Side-chain changes in a minibinder against LptE

The target is LptE from Betaproteobacteria, a lipoprotein that helps assemble lipopolysaccharide in the outer membrane. Its site combines a beta strand, a neighbouring helix rich in acidic residues, and a hydrophobic stretch near the N-terminus.

Target sequence: MAARLSRRLWLSAVAAPLLLSACGFQLRGAPSFAFRSIQLGFSPRSELGIEVRRQLVAAPDMRVVEASKDAEVVLEVFEDSSDRYVTGKTSTGQVREIAVRARLRFRLRTPDGRELIPETLIQPNLVLSYNESAALAKESEEAEVLREMRQDITQQLMRRLAAAKL

The starting minibinder, 83 residues long: GFYTVEIEVKVKSEEEVREVRKLLFKLNRLLEERFNASPEAIPIPLSIEGNIVRIKIKLDKSLVKSQEEAERVVEEELKKAEQ

Here is the predicted structure of the unmutated complex.
Amino acid sequence: MAARLSRRLWLSAVAAPLLLSACGFQLRGAPSFAFRSIQLGFSPRSELGIEVRRQLVAAPDMRVVEASKDAEVVLEVFEDSSDRYVTGKTSTGQVREIAVRARLRFRLRTPDGRELIPETLIQPNLVLSYNESAALAKESEEAEVLREMRQDITQQLMRRLAAAKL
Amino acid sequence: GFYTVEIEVKVKSEEEVREVRKLLFKLNRLLEERFNASPEAIPIPLSIEGNIVRIKIKLDKSLVKSQEEAERVVEEELKKAEQ
């Protein structure tokens, strides 16, 4: 009874929409920000911070500044991490499932302390499942998934920054 | 225990695999928000074998009352994620 709650009756009911969405996503128009300068609180070595900075400097009229006194808004970063952990093993103890997770906890404020975005957590999560025959690409897949998670966090952050009002 | 909703997607390229993962990030977030639940209560194992991506959306049995409810909830949130 236990492991047989799987859904064989669920054929690929959403296959067509998934395939079509892979072709059709286009974000048009430059994002508009209520501010023209931002200080980023990421560690200098943060891969997420590098991606966020890259997208911000590509925006028209946006300046990323190094000192909070020079910025109209300050992005505070409380957590910027990624990890993996085992979520499933075979009866012989072999790892079968690994959760991959990335986290950004942040707040947006003005330099004088007025909160524009309250403390917010963005944490994409995915579990990678392996069968007996799929051994070699595991670390490469984890790295690709983490890269995709950083892109997802960046997109969500940029949408929230674009929605912020002074 | 978990109720499990299983989906298979045939993919033709690495780009399609990436789009499936992107959709699952959004689906996972929507499910966690709906139930105010931690990731451990809603694991979504994904495996890739050849050109098939197998997805098992697991909902802790404390979150829904039946397999039928689990299926309905996943379908609702998946439609939102595709928007």
């Amino acid at each position: 009874m236990a492991a047989r709650l799987s859904r064989r009756l669920w054929l690929s009911a959403v296959a067509a929409p998934l395939l079509l969405s892979a072709c059709g996503f286009q974000l048009r128009g430059a994002p508009s920000f209520a501010f023209r300068s931002i200080q980023l609180g990421f560690s200098p070595r943060s891969e997420l911070g590098i991606e966020v900075r890259r997208q911000l400097v590509a925006a028209p009229d946006m300046r990323v500044v190094e000192a909070s006194k020079d910025a109209e808004v300050v992005l505070e970063v409380f957590e910027d991490s990624s990890d993996r952990y085992v979520t499933g093993k075979t009866s012989t103890g072999q790892v079968r499932e690994i959760a991959v997770r990335a986290r950004l906890r942040f707040r947006l404020r003005t330099p004088d302390g007025r909160e524009l975005i309250p403390e917010t957590l963005i944490q994409p999560n995915l579990v990678l499942s392996y069968n007996e025959s799929a051994a070699l690409a595991k670390e490469s897949e984890e790295a690709e998934v983490l890269r995709e998670m950083r892109q997802d966090i960046t997109q969500q952050l940029m949408r929230r920054l674009a929605a912020a009002k002074l | 225990g978990f109720y499990t909703v299983e989906i298979e997607v045939k993919v033709k390229s690495e780009e399609e695999v990436r789009e499936v993962r992107k959709l699952l990030f959004k689906l996972n977030r929507l499910l966690e928000e709906r139930f105010n639940a931690s990731p451990e209560a809603i694991p979504i194992p994904l495996s890739i074998e050849g050109n098939i991506v197998r997805i098992k959306i697991k909902l802790d049995k404390s979150l829904v009352k039946s397999q039928e409810e689990a299926e309905r909830v996943v379908e609702e949130e998946l439609k939102k994620a595709e928007q």

All structures and binding outcomes here are computed, and none is measured. Each candidate makes one change to the binder, building on the best design so far.

Q: Asn28, in the binder's first helix, only grazes target Asn125. Does p.Asn28Ser give better predicted affinity than the starting design has?

A: No, far poorer. The candidate has no reliable pose, which so faint an original contact does not explain.

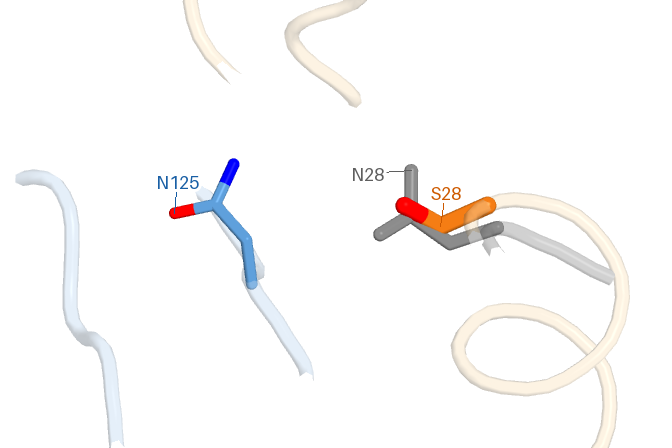
The p.Asn28Ser change near target Asn125, with the old side chain gray, the new one orange and the target blue. Throughout, dashed lines are the polar contacts of just the one model drawn; the discussion ignores those that don't recur across predictions.

Q: Glu32, a turn further along, brushes target Gln123 and Asn125. Is it correct that p.Glu32Leu outperforms the starting design in predicted binding?

A: Correct, and we carry it forward. The pose shifts, but Leu32 makes no lasting target contact, so the benefit may be indirect.

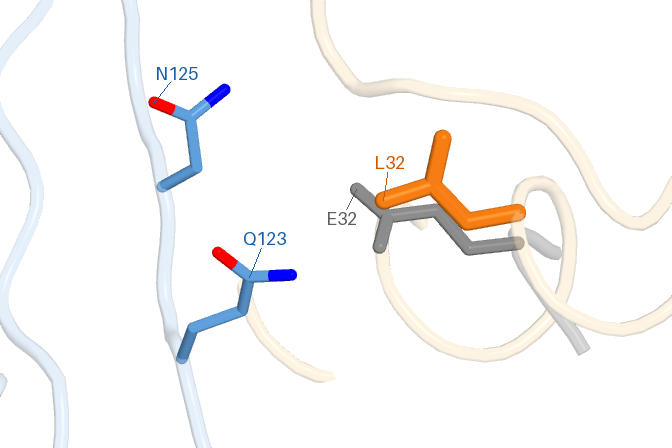
The p.Glu32Leu change near target Gln123 and Asn125.

Q: Say we introduce p.Glu6Asp in the first strand, where Glu6 has no regular target partner. Predicted gain, loss, or no real difference in binding?

A: Loss. Asp6 finds no partner either, and binder Glu19 loses its packing against target Leu18. The cause is unclear.

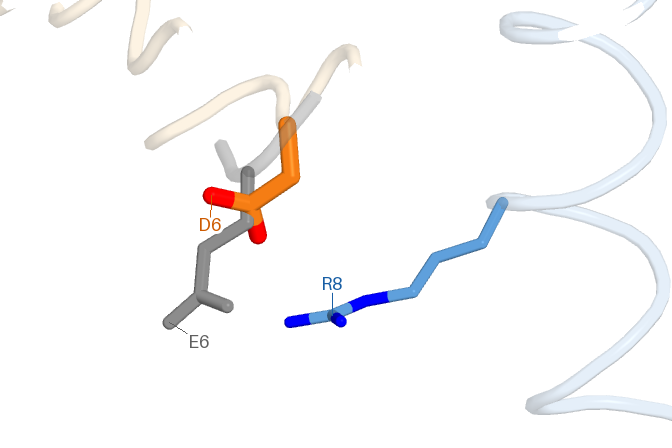
The p.Glu6Asp change with target Arg8.

Q: Return to Asn28 and its light contact with target Asn125. Which is modelled to bind more tightly, p.Asn28Gln or the best design so far?

A: The best design so far. Gln28 packs against target Asn125 and hydrogen-bonds to its backbone, while a shifted pose brings binder Ile7 onto target Leu9 and binder Glu71 onto target Leu5. Added contacts need not help. Since shorter and longer replacements both lose, asparagine's size may suit this spot.

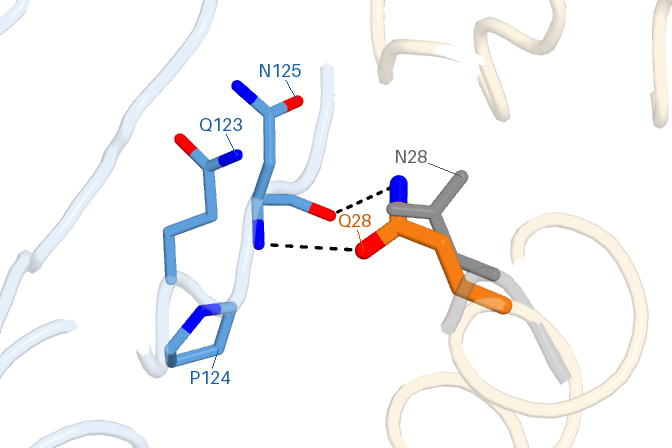
The p.Asn28Gln change beside target Gln123, Pro124 and Asn125.

Q: Glu71, in the second helix, makes no persistent target contact. True or false: with p.Glu71His, predicted binding falls below that of the best design so far.

A: True. His71 also lacks a stable partner, the pose moves, and binder Glu19 leaves target Leu18. Nothing at position 71 itself explains the loss.

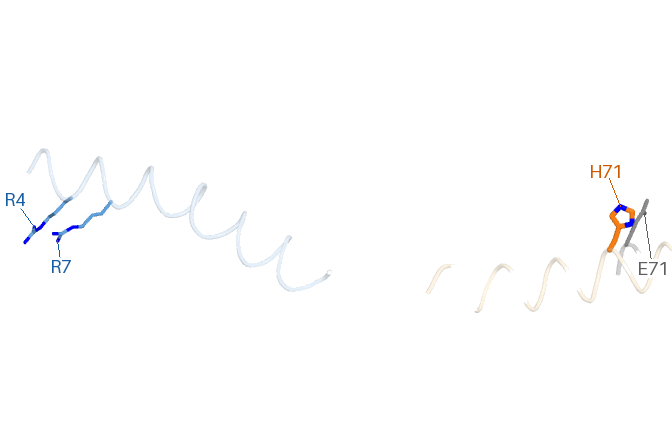
The p.Glu71His change with target Arg4 and Arg7.

Q: Arg29, in the first helix, rests against target Gln156. Does p.Arg29Glu give better predicted affinity than the best design so far?

A: No, poorer. Glu29 keeps that contact and forms a salt bridge with target Arg159, but sits near the negative target Asp152. In the altered pose, binder Lys26 approaches the positive Arg159, and binder Arg18 leaves target Glu148. Repulsion and lost packing plausibly outweigh the new bridge.

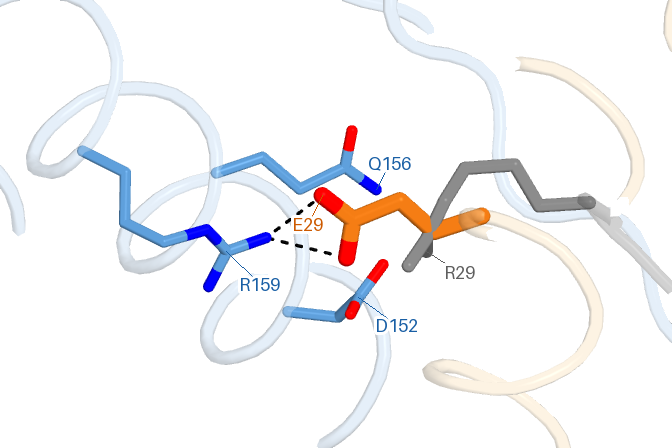
The p.Arg29Glu change among target Asp152, Gln156 and Arg159.

Q: Leu46, in the second strand, shares backbone hydrogen bonds with target Val127 and Ser129. Is it correct to expect p.Leu46Pro to outperform the best design so far?

A: Incorrect; it is predicted to do far worse, with no dependable pose. Proline lacks the backbone amide hydrogen and restricts the chain's shape, so it probably breaks the pairing between strands.

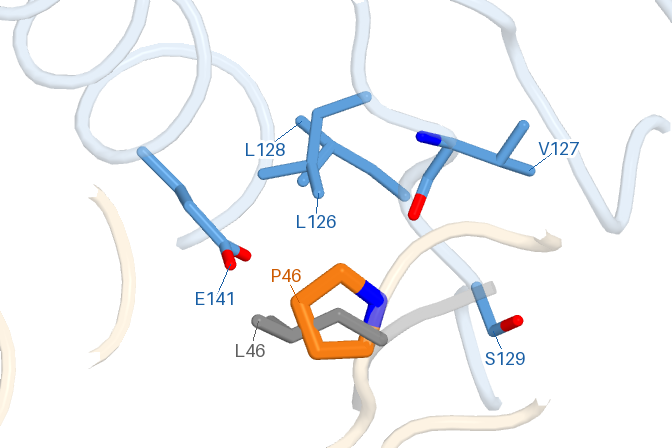
The p.Leu46Pro change laid onto the earlier pose, beside target Leu126 through Ser129.

Q: Phe25, in the first helix, nestles among target Pro124, Leu126, Val145, Glu148, Met149 and Asp152. Say we make p.Phe25Glu. Gain, loss, or no real difference in computed binding?

A: A large loss, and the binder cannot be placed with confidence. Glutamate likely leaves the ring's space unfilled while pushing negative charge into a hydrophobic patch with an acidic rim.

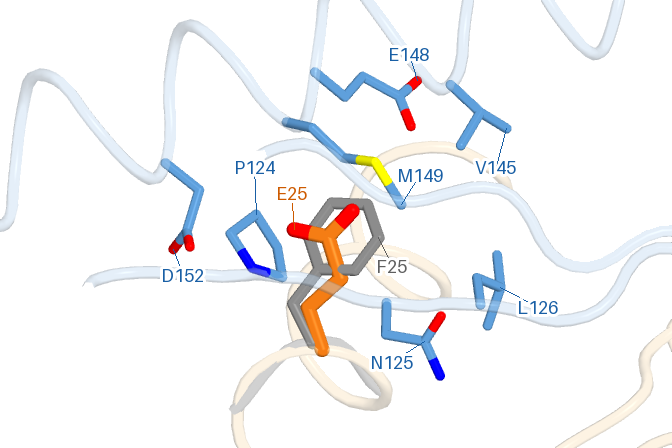
The p.Phe25Glu change laid onto the earlier pose, with target Pro124, Leu126, Val145, Glu148, Met149 and Asp152.

Q: Pro45, in the second strand, lies against target Val127. Which is predicted to bind more tightly, p.Pro45Lys or the best design so far?

A: The best design so far, by a wide margin. Lys45 trades that packing for a salt bridge with target Glu97. The binder shifts, pairing its Ile48 backbone with target Ser129, while its Arg18, Glu19 and Arg29 lose their packing against target Glu148, Leu18 and Gln156, respectively. The new arrangement seems to come at the first helix's expense.

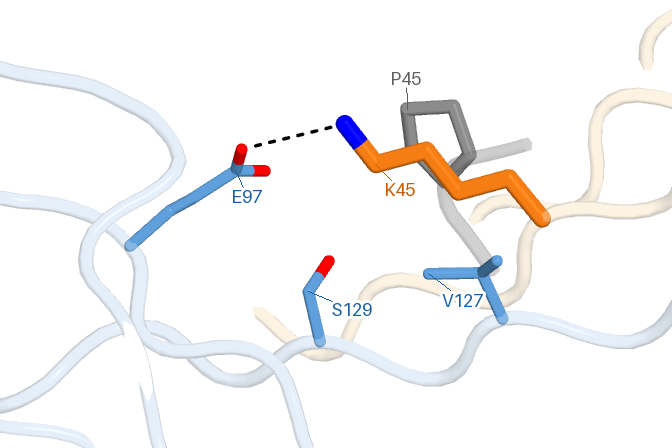
The p.Pro45Lys change near target Glu97, Val127 and Ser129.

Q: Glu16, early in the first helix, leans on target Leu18. True or false: with p.Glu16Trp, the binder is expected to bind less well than the best design so far.

A: True, far less well, and no convincing pose emerges. Tryptophan may be too bulky here despite the hydrophobic neighbour, though the contacts cannot confirm that.

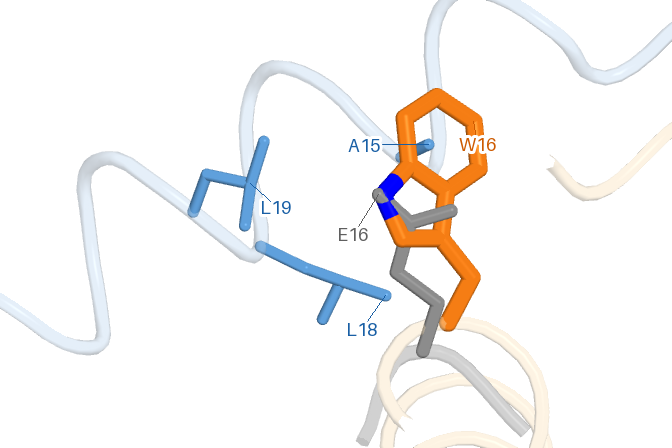
The p.Glu16Trp change near target Ala15, Leu18 and Leu19.

Q: Arg21, in the first helix, lies across target Leu126 and Val145 and forms salt bridges with target Glu141 and Glu148. Does p.Arg21Asn improve predicted affinity over the best design so far?

A: No, it is far poorer, with no trustworthy pose. Short, neutral asparagine presumably replaces neither arginine's long packing surface nor its charge.

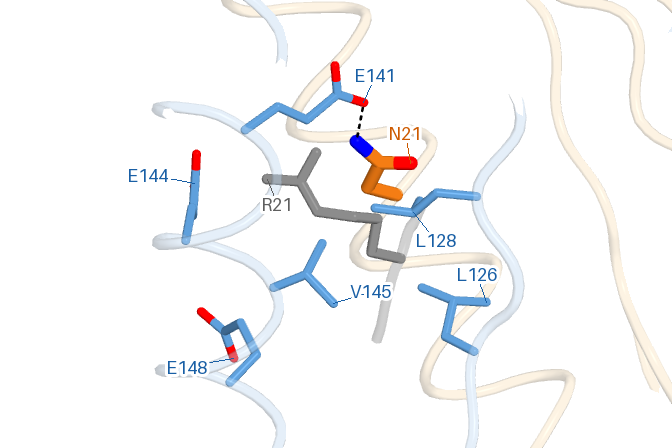
The p.Arg21Asn change with target Leu126, Glu141, Val145 and Glu148.

Q: Next door, Lys22 has no consistent target contact. Is it correct that p.Lys22Phe outperforms the best design so far in modelled binding?

A: Correct, and it joins Leu32. Phe22 packs against target Glu148 and Asp152. As the pose adjusts, binder Arg18 leaves target Glu144 and hydrogen-bonds to target Gln151, while binder Arg21 loses its bridge to target Glu141. The ring probably helps by covering more of the target helix, where even acidic side chains offer carbon surface.

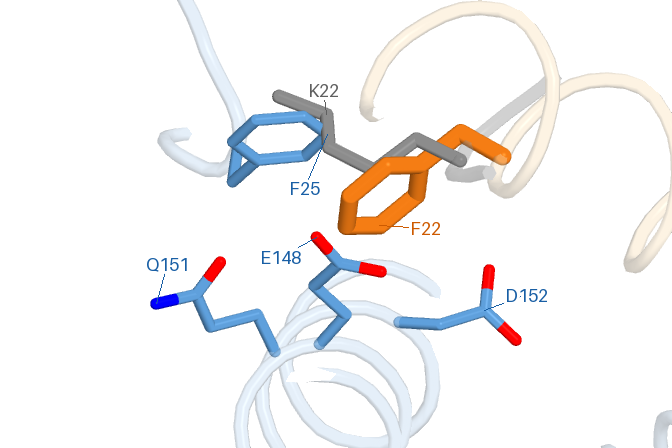
The p.Lys22Phe change beside target Glu148, Gln151 and Asp152.

Q: Ser47, in the second strand, touches target Ser129. Say we make p.Ser47Thr. Gain, loss, or no real difference in predicted binding?

A: No real difference, so serine stays. Thr47 retains the packing and hydrogen-bonds to target Ser129, including its backbone. Such bonds may merely replace bonds to water.

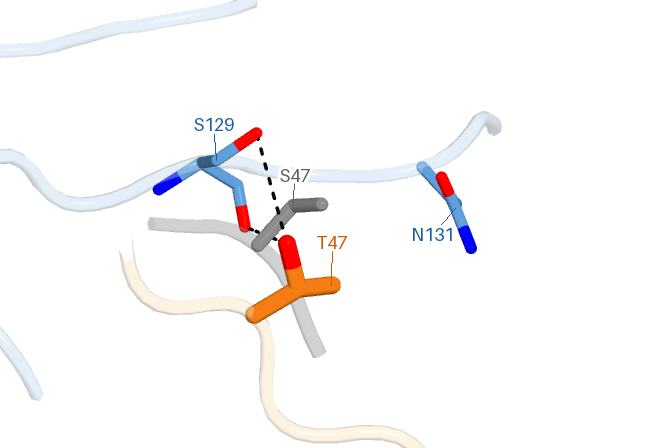
The p.Ser47Thr change near target Ser129 and Asn131.

Q: Ile44, on the same strand, pairs its backbone with target Val127. Which is computed to bind more tightly, p.Ile44Trp or the best design so far?

A: The best design so far, by a long way. The candidate has no credible placement. Beta-branched isoleucine favors strands, and the much larger tryptophan may crowd the pairing.

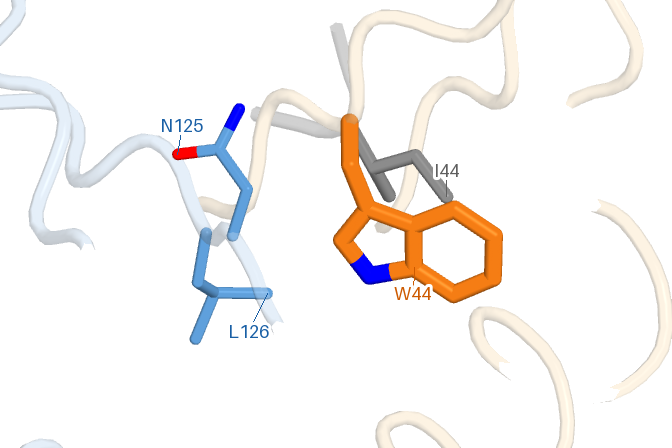
The p.Ile44Trp change near target Asn125 and Leu126.

Q: Pro45 now contacts target Glu97 as well as Val127. True or false: p.Pro45Leu leaves predicted binding weaker than in the best design so far.

A: False; it is predicted to bind better, and we keep it. Leu45 touches the same partners. Leucine may suit a strand better than proline, but lysine's result suggests that removing proline is insufficient without preserving nonpolar packing.

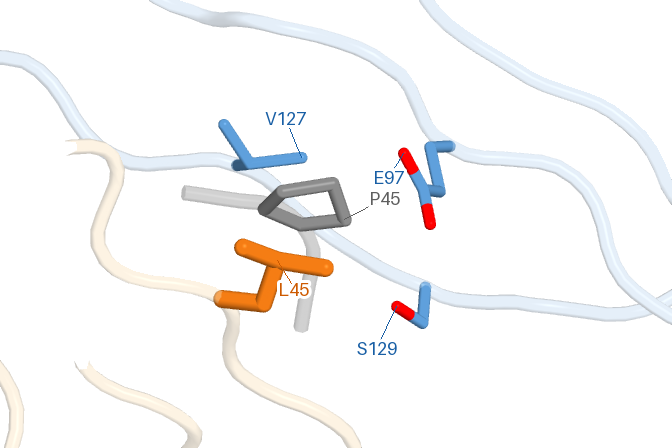
The p.Pro45Leu change near target Glu97, Val127 and Ser129.

Q: Glu6, in the first strand, now skims target Arg8 and Leu9. Does p.Glu6Gln give better predicted affinity than the best design so far?

A: No, about equal, and glutamate stays. The pose shifts, leaving Gln6 without a lasting contact. Given aspartate's earlier loss, length may matter more than charge here.

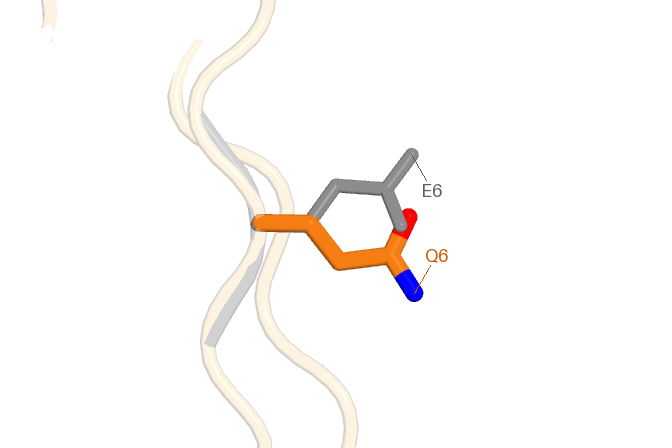
The p.Glu6Gln change, with the old binder laid onto the new pose and no target residue close enough to draw.

Q: Phe22, in the first helix, currently covers target Glu148, Gln151 and Asp152. Is it correct to expect p.Phe22Asn to outperform the best design so far?

A: Incorrect; it is predicted to underperform. Asn22 only just reaches Glu148, the pose moves, and binder Glu8 parts from target Trp10. Like the comparison with lysine, this suggests that the ring's broad surface is useful.

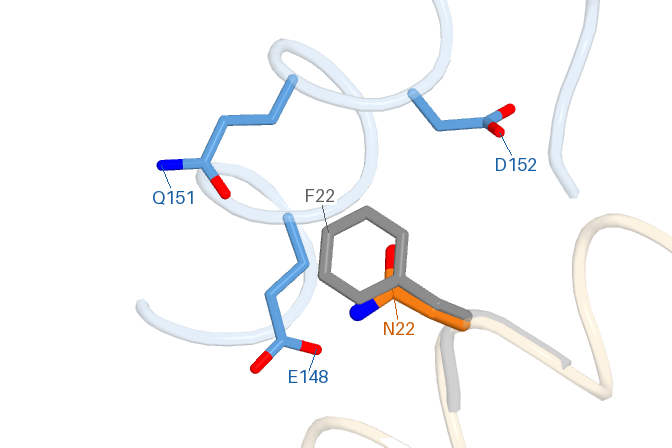
The p.Phe22Asn change beside target Glu148, Gln151 and Asp152.

Q: Glu8, in the first strand, sits against target Trp10. Say we introduce p.Glu8Ile. Gain, loss, or no real difference in modelled binding?

A: No real difference, so Glu8 remains. In a shifted pose, Ile8 merely brushes target Ser6, suggesting that the Trp10 contact contributes little.

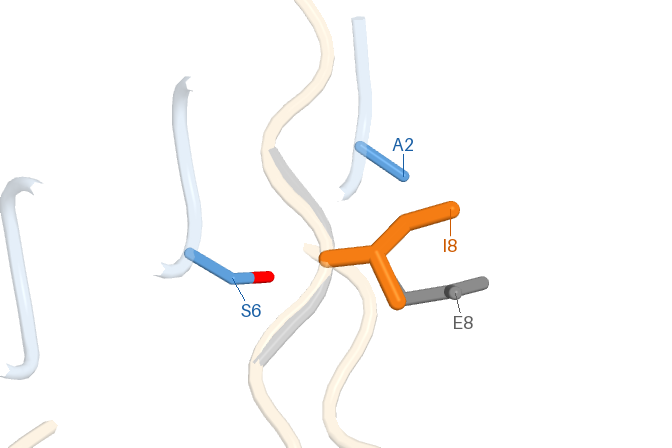
The p.Glu8Ile change near target Ala2 and Ser6, with the old binder laid onto the new pose.

The best design overall carries p.Lys22Phe, p.Glu32Leu and p.Pro45Leu. It is predicted to bind far better than the start, with a confidently modelled interface.

Its sequence: GFYTVEIEVKVKSEEEVREVRFLLFKLNRLLLERFNASPEAIPILLSIEGNIVRIKIKLDKSLVKSQEEAERVVEEELKKAEQ

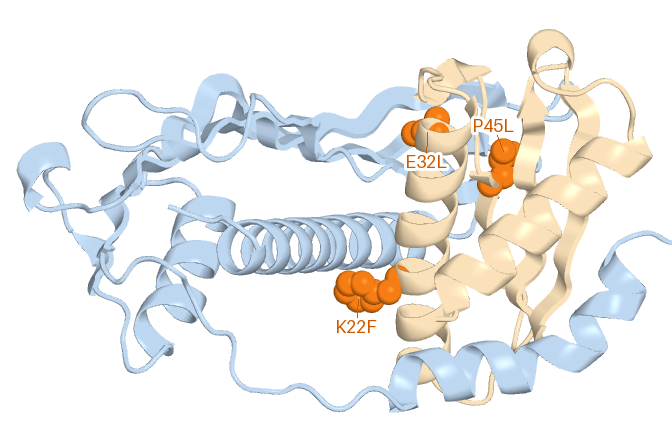
The whole final complex, with the target pale blue, the binder pale orange and side chains that differ from the start as orange spheres.

So what does this target want? The predictions favor a binder strand that pairs with target Val127 and Ser129 through the backbones of binder Ile44 and Leu46. Between them, at position 45, they prefer nonpolar leucine to proline or lysine, while position 47 accepts serine or threonine.

On the binder's first helix, they favor long, positive Arg21 reaching target Glu148, aromatic Phe25 on the patch around target Leu126 and Met149, and aromatic Phe22 against the target helix. They also favor keeping binder Arg29, which bridges to target Asp152 in the final model, and, for less clear reasons, binder Asn28 and Leu32.

The predictions argue most strongly against proline at binder position 46, tryptophan at 16 or 44, lysine at 45, glutamate at 25, asparagine at 21 and serine at 28. They give little reason to chase an extra hydrogen bond or salt bridge, especially when it disturbs packing already in place.